# Mutating a minibinder against a bacterial CoA-binding domain-containing protein

Target sequence: METVAVLGASPKRERYSHQAIMLLQKHGHRVIPVNPGHDMIDGIAVARSLSMISEAVDTVTVYVAPAHLDSQLGALKTLQPRRVIFNPGAEHPEAMRALAAQGIAVEAACTLVMLRTGQYDQD

Starting binder: METLKEVHKKAMAKASAEMKKKYPNIDKEPNWEDLRDEMIADFQKEFEKYRKEYLKEKKKELKKQ

Backbone model:
């Protein structure tokens, strides 16, 4: 079991960031959706930003545009997750290098595929 | 086991490379969120395609041993 922040979580069922919340929960993980525009997604309390998270986070899975990530990078460094996954379309090479320099594992991958194929758990 | 992990890793890498070719400037698009989800949908399809191909190849290699 991990604590996973979904950065760019969506209340819309057709969005993959929404599907990621559901699938992560199905795999037994604690999920913290992060979205500045919502308080709740499907009964799950949403953090408005990474800086509002007061617990340790193992993985941050990124579904925000690179320009949007720029405003969150400081909070992400402070949070010190074990791993950050950049989903297709969200890749931010500069941020990835900065996080790696801090000893944070960085992956350009699809979280949904990782979960479905047993690649999410690194052990 | 290690064979399955190896296949998934290769398929993931192949799908990632194809997505970079198909969506070279996605970060500059005003409709980024929709394009991101199209890219994720395509990634899932490409991953599954290569996963199946590489599994067949690996099964043939093991039978030759």
């Amino acid at each position: 079991m991990e604590t996973v922040a979904v950065l760019g979580a969506s209340p819309k069922r057709e969005r993959y960031s929404h599907q990621a919340i559901m699938l992560l929960q199905k795999h037994g993980h604690r999920v913290i959706p992060v979205n500045p525009g919502h308080d709740m997604i499907d009964g799950i309390a949403v953090a408005r930003s990474l800086s509002m998270i007061s617990e340790a986070v193992d993985t941050v899975t990124v579904y925000v545009a690179p320009a949007h990530l720029d405003s969150q990078l400081g909070a992400l460094k402070t949070l010190q997750p074990r791993r950050v996954i950049f989903n297709p379309g969200a890749e931010h090479p500069e941020a990835m290098r900065a996080l790696a320099a801090q000893g944070i594992a960085v992956e350009a991958a699809c979280t949904l595929v990782m979960l479905r194929t047993g690649q999410y758990d690194q052990d | 086991m290690e064979t399955l992990k190896e296949v998934h890793k290769k398929a993931m890498a192949k799908a990632s490379a194809e997505m970079k070719k198909k969506y070279p400037n996605i970060d500059k698009e005003p409709n980024w969120e929709d394009l991101r989800d199209e890219m994720i949908a395509d990634f899932q399809k490409e991953f599954e395609k290569y996963r199946k191909e590489y599994l067949k190849e690996k099964k043939k290699e093991l039978k030759k041993q």

The target is a bacterial CoA-binding domain-containing protein. Its site includes positively charged Arg15, a largely nonpolar patch formed by Tyr16, Tyr63, Pro88, Cys110 and Val113, and exposed loop backbone around Val64, Gly89 and Ala108. The 65-residue binder lays its second helix across this surface, supported by its first helix and the connecting loop.

All structures and binding effects here are computed, not measured. Each variant is made from the running best, initially the starting binder, and compared with it.

## M12R+M39R

What happens when arginine replaces a methionine in each helix?

Result: The variant ranks far lower, with no reliable placement on the target. Binder Met12 touched target Val113 and Met114, while Met39 touched target Pro88 and Gly89. These uncharged surfaces probably offer little to charged side chains.

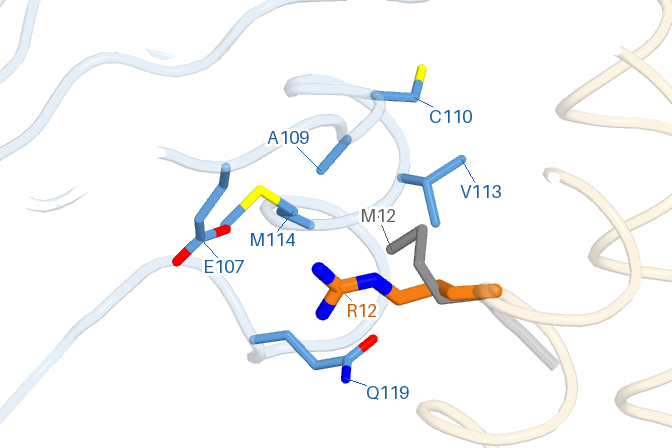
M12R near target Val113 and Met114, with the old side chain gray, the new one orange and target residues blue. The close-ups each come from a single predicted structure, whose polar contacts are dashed; the text follows the consensus of the predictions, so the two can differ.

## D34E+F47Q

How does the second helix take a longer acid and an amide?

Result: This is a poorer predicted binder. Binder Glu34 keeps the salt bridge to target Arg15. Gln47 still touches target Val113 but loses the phenylalanine's contact with target Thr117, so reduced packing may contribute.

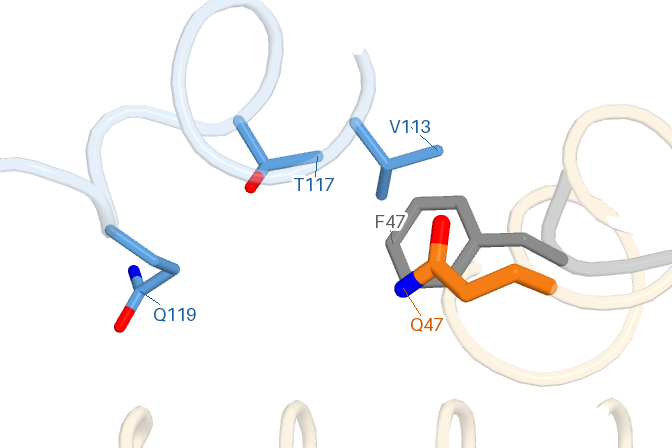
F47Q beside target Val113 and Thr117.

## E33Y+D37W

What if two acids in the second helix become aromatic?

Result: The calculation disfavors the pair. The binder shifts and both positions lose their salt bridges to target Arg15, a plausible cost. Binder Tyr33 gains a backbone hydrogen bond with target Tyr16, while Trp37 leaves that residue and only grazes target Arg116.

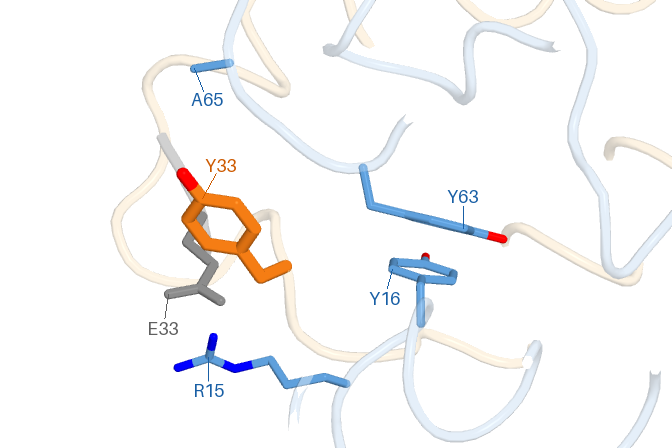
E33Y near target Arg15 and Tyr16.

## I40E+Q44L

What if polar and nonpolar character trade places one helical turn apart?

Result: The ranking is about unchanged. Binder Glu40 touches target Cys110 instead of Tyr63. Leu44 gives up a hydrogen bond to target Arg116 and rests against target Tyr16, so gains and losses may cancel.

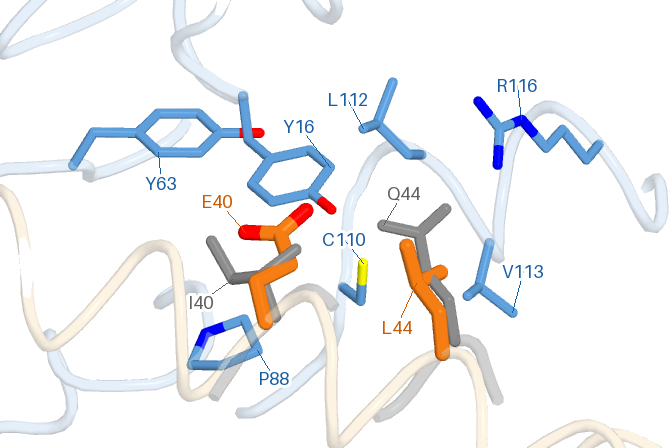
I40E+Q44L among target Tyr16, Tyr63, Cys110 and Arg116.

## E33Y+I40M

How does tyrosine at 33 combine with a flexible methionine at 40?

Result: The variant is a much poorer predicted binder. Binder Tyr33 hydrogen-bonds to target His68 but cannot keep the salt bridge to Arg15. Met40 loses target Tyr63, and binder Asp37 loses its hydrogen bond to target Tyr16, suggesting a looser fit along the helix.

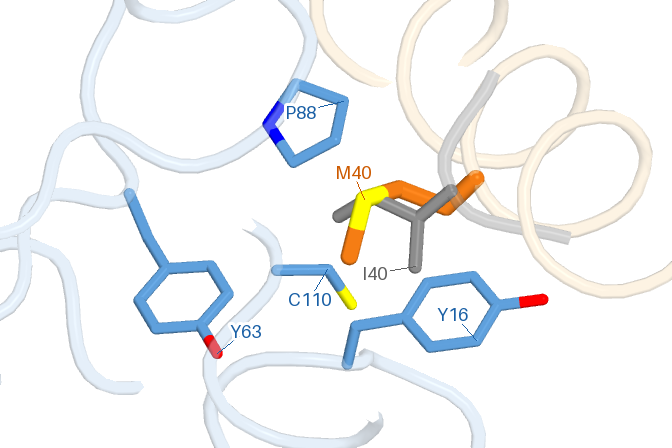
I40M near target Tyr16, Tyr63 and Pro88.

## M39K+Q44M

What do lysine and methionine do midway along the second helix?

Result: The variant ranks lower. Binder Lys39 gains a salt bridge to target Glu91 but loses Gly89, and other packing on that target loop thins. Met44 exchanges the hydrogen bond to target Arg116 for contact with target Tyr16 and Leu112.

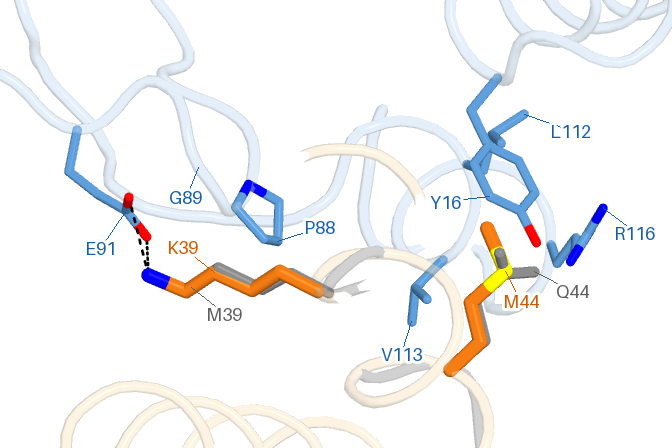
M39K+Q44M with target Tyr16, Gly89, Glu91 and Leu112.

## A41K+Q44M

What if the lysine goes at 41 instead?

Result: The pair is predicted to be harmless. Binder Lys41 touches target Tyr16 as alanine did, and Met44 repeats its new contacts. This suggests that M39K was the liability in the previous variant.

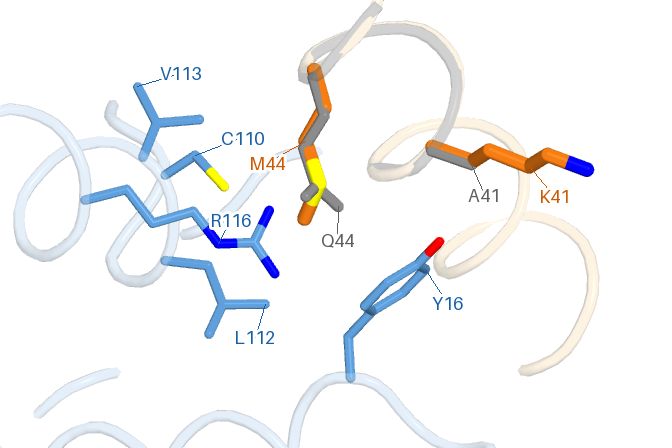
A41K+Q44M beside target Tyr16 and Leu112.

## H8R+I40W

How does a larger side chain in each helix fare?

Result: The calculation strongly disfavors the variant and finds no dependable binding arrangement. Binder His8 hydrogen-bonded to target Thr117, while Ile40 sat among target Tyr16, Tyr63 and Pro88. Tryptophan may overfill that space, though either mutation could be responsible.

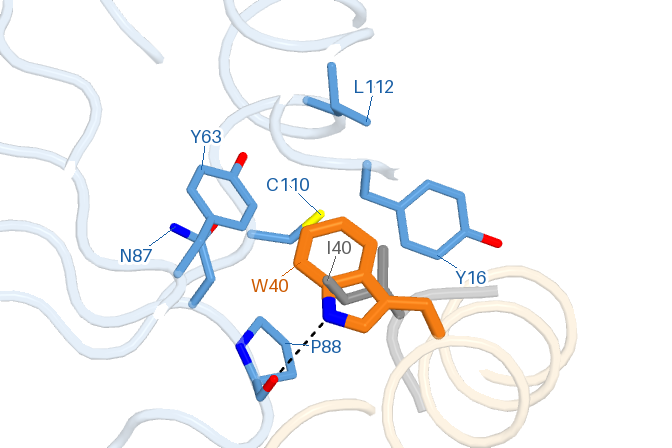
I40W among target Tyr16, Tyr63 and Pro88.

## D34G+F43W

What if the second helix loses one side chain and enlarges another?

Result: This is expected to be a much weaker binder, and its position is uncertain. Glycine removes a salt bridge to target Arg15 and tends to destabilize helices. Tryptophan may crowd target Pro88, Cys110 and Val113, where binder Phe43 fitted.

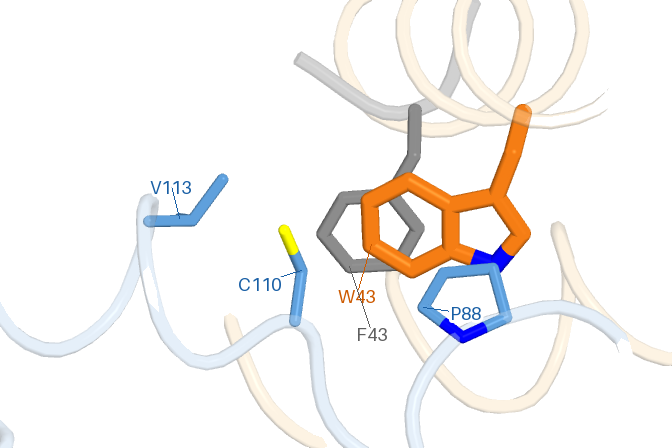
F43W with target Pro88, Cys110 and Val113.

## M12Y+W32Y

What does a new tyrosine in each helix do?

Result: The variant ranks about level with the running best. Binder Tyr32 covers less of the target than tryptophan but adds hydrogen bonds to the backbone of target Val64 and Ala65. Tyr12 touches target Ala109 and Val113 and bonds to the backbone of Met114.

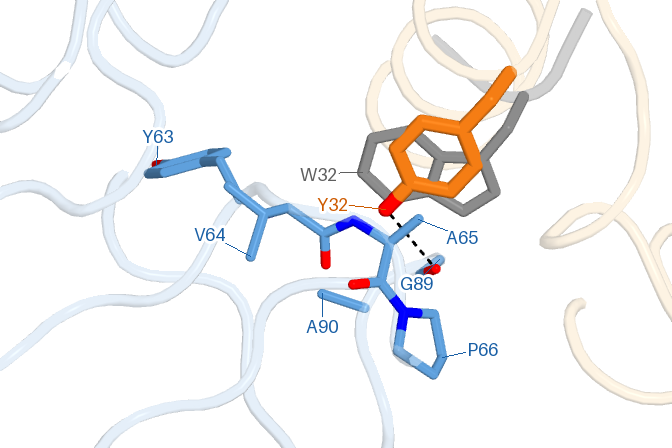
W32Y near target Val64, Ala65 and Gly89.

## M12Y+E61L

How does Tyr12 pair with a leucine near the binder's C-terminus?

Result: The pair is predicted to be very harmful. Binder Tyr12 now hydrogen-bonds to the target backbone from Ala108 to Cys110, abandoning methionine's contacts. Position 61 has no lasting target contact before or after. The contacts do not readily explain so large a drop.

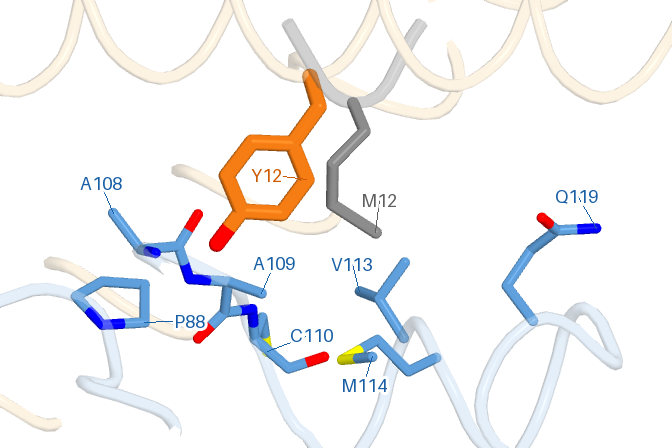
M12Y beside target Ala108, Ala109 and Cys110.

## D37L+A41L

What if leucines occupy successive turns of the second helix?

Result: The variant ranks far lower and cannot be docked with confidence. Binder Asp37 formed a salt bridge with target Arg15 and a hydrogen bond with the backbone of Tyr16. A leucine side chain can do neither, and extra bulk at 41 may add strain.

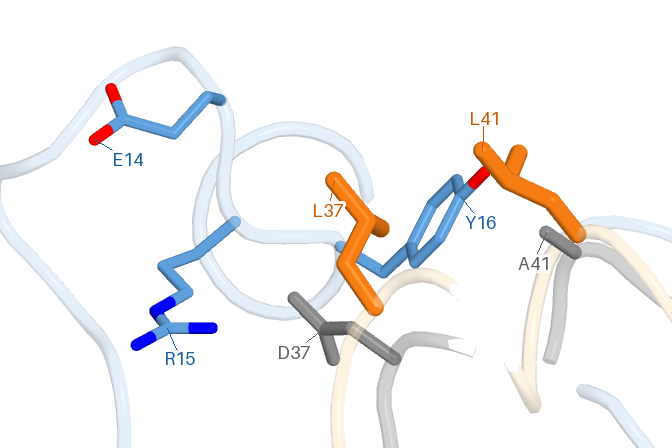
D37L+A41L laid onto the earlier design's pose, near target Arg15 and Tyr16.

## D34W+R36F

How do aromatic rings serve in place of two charges on the second helix?

Result: This is a far poorer predicted binder. Binder Trp34 loses touch with target Arg15. Phe36 gains packing along target Asn87 to Ala90 but forfeits a hydrogen bond to the backbone of Tyr63. Added packing apparently cannot repay the polar losses.

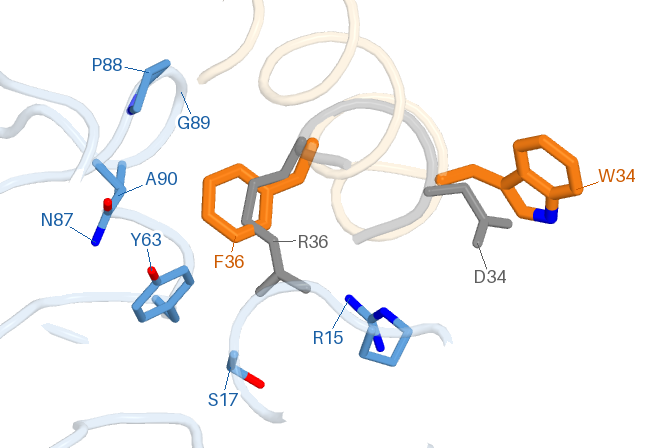
D34W+R36F with target Arg15, Tyr63 and Pro88.

## D34E+A41V

What comes of two modest enlargements on the second helix?

Result: The variant is disfavored by the calculation. Binder Glu34 still pairs with target Arg15, and Val41 still touches target Tyr16. Binder Ile40 loses target Tyr63, but the cause is unclear; D34E is a suspect because both variants carrying it rank lower.

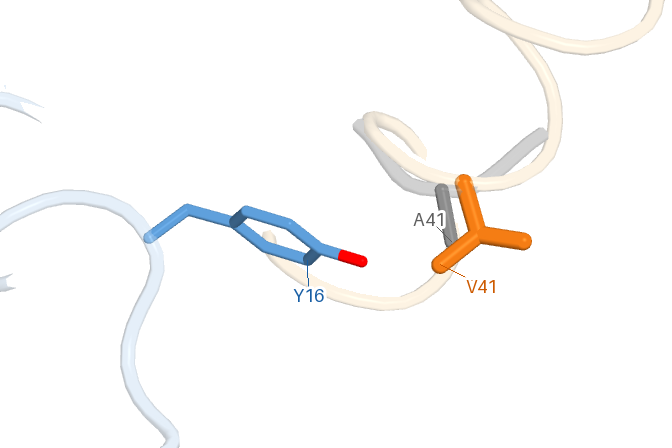
A41V beside target Tyr16.

## M12N+W32Y

What if Tyr32 is paired with asparagine in the first helix?

Result: This is a better predicted binder and becomes the running best. Binder Asn12 trades methionine's packing for a hydrogen bond to the backbone of target Ala108. Tyr32 makes the same contacts as in M12Y+W32Y. Those variants differ only at 12, so asparagine outperforms tyrosine here, perhaps because a compact amide suits the exposed backbone.

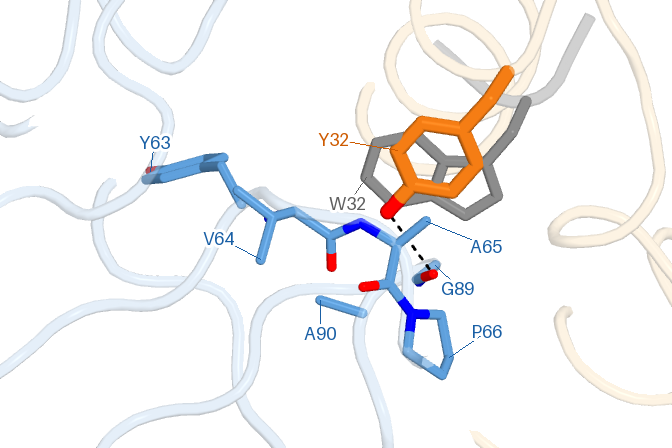
W32Y with target Val64, Ala65 and Gly89.

## I26V+E33D

With M12N+W32Y carried forward, what does shortening a loop residue and a nearby acid do?

Result: The ranking hardly moves. Binder Val26 still touches target Gly89. Asp33 keeps a backbone hydrogen bond to target Arg15 but loses the salt bridge, which seems dispensable here.

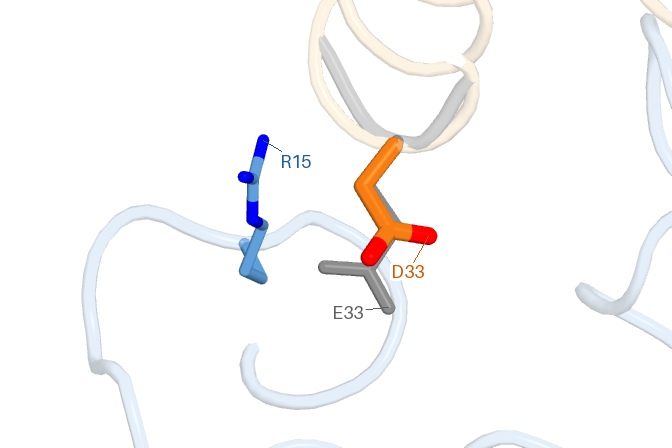
E33D beside target Arg15.

## H8Q+I40K

How do glutamine in the first helix and lysine in the second fare?

Result: The variant is expected to be a far weaker binder, with no trustworthy model of the complex. Binder His8 touched target Gln119. Lys40 would bring positive charge into the target's nonpolar patch, a likely cost that this pair does not isolate.

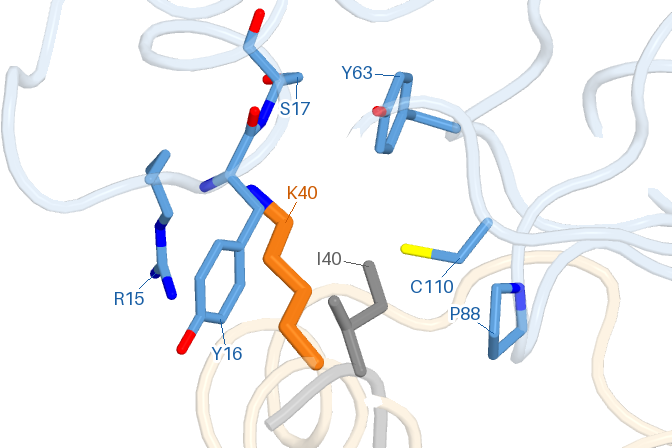
I40K laid onto the earlier design's pose, among target Tyr16, Tyr63 and Pro88.

## N12Y+I40E

What happens when tyrosine at 12 meets glutamate at 40?

Result: The variant ranks much lower. Binder Tyr12 bonds to the backbone of target Ala108 and Ala109, while Glu40 loses target Tyr63 and Pro88. Glutamate was tolerated alongside Q44L, where it kept the Pro88 contact, so context probably matters. Losing Asn12 may also count.

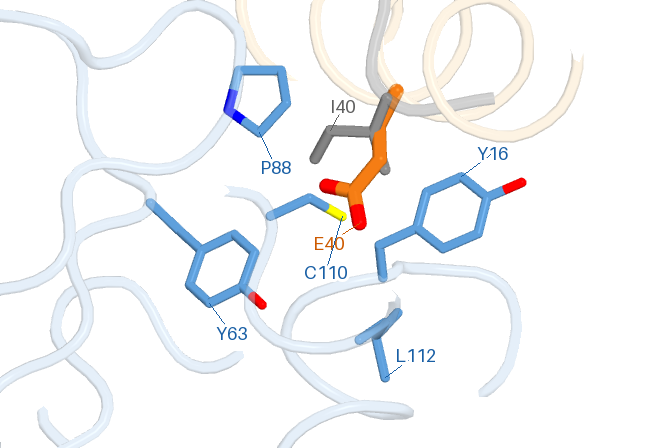
I40E near target Tyr16, Pro88 and Cys110.

## S16L+D27A

What if polar residues in the first helix and the loop become nonpolar?

Result: The variant ranks higher and becomes the running best. Binder Leu16 rests against target Ala108, which serine only brushed. Ala27 keeps the contact with target Pro66 while shedding a charge. Either mutation could help by making its contact more hydrophobic.

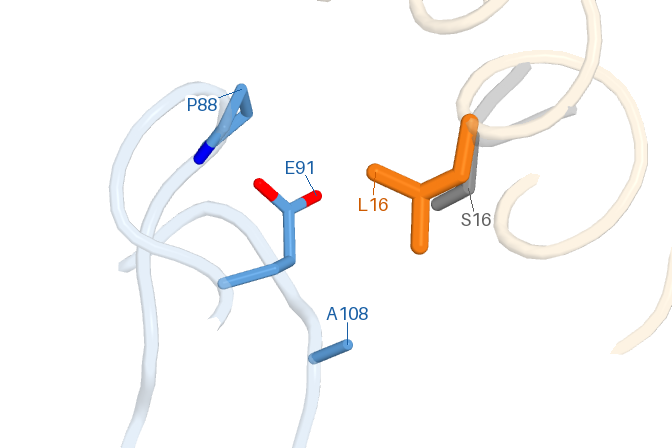
S16L near target Pro88, Glu91 and Ala108.

## M12N+S16L+D27A+W32Y

The overall best design carries these four mutations. It ranks far above the start, and its interface is predicted with confidence.

Final sequence: METLKEVHKKANAKALAEMKKKYPNIAKEPNYEDLRDEMIADFQKEFEKYRKEYLKEKKKELKKQ

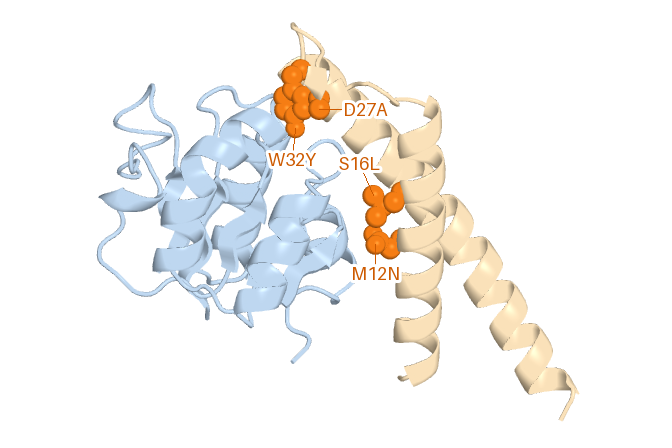
The final complex, with the target pale blue, the binder pale orange and mutated side chains as orange spheres.

## What the target wants from a binder

The predictions favor a helix that presents hydrophobic Met39, Ile40, Phe43 and Phe47 to the target's nonpolar patch. Beside them, they favor short acids at binder positions 34 and 37 facing target Arg15, with binder Arg36 bonding to the backbone of target Tyr63.

Around this core, the preferred design uses Asn12 and Tyr32 to hydrogen-bond with target backbone, plus nonpolar Leu16 and Ala27. These arrived in pairs, so their individual contributions are uncertain. Binder positions 26, 33, 41 and 44 tolerate some changes.

The calculations argue against positive charge at binder positions 39 and 40, tryptophan at 40 and 43, and hydrophobic replacements for the acids facing target Arg15, though each was tested alongside another mutation.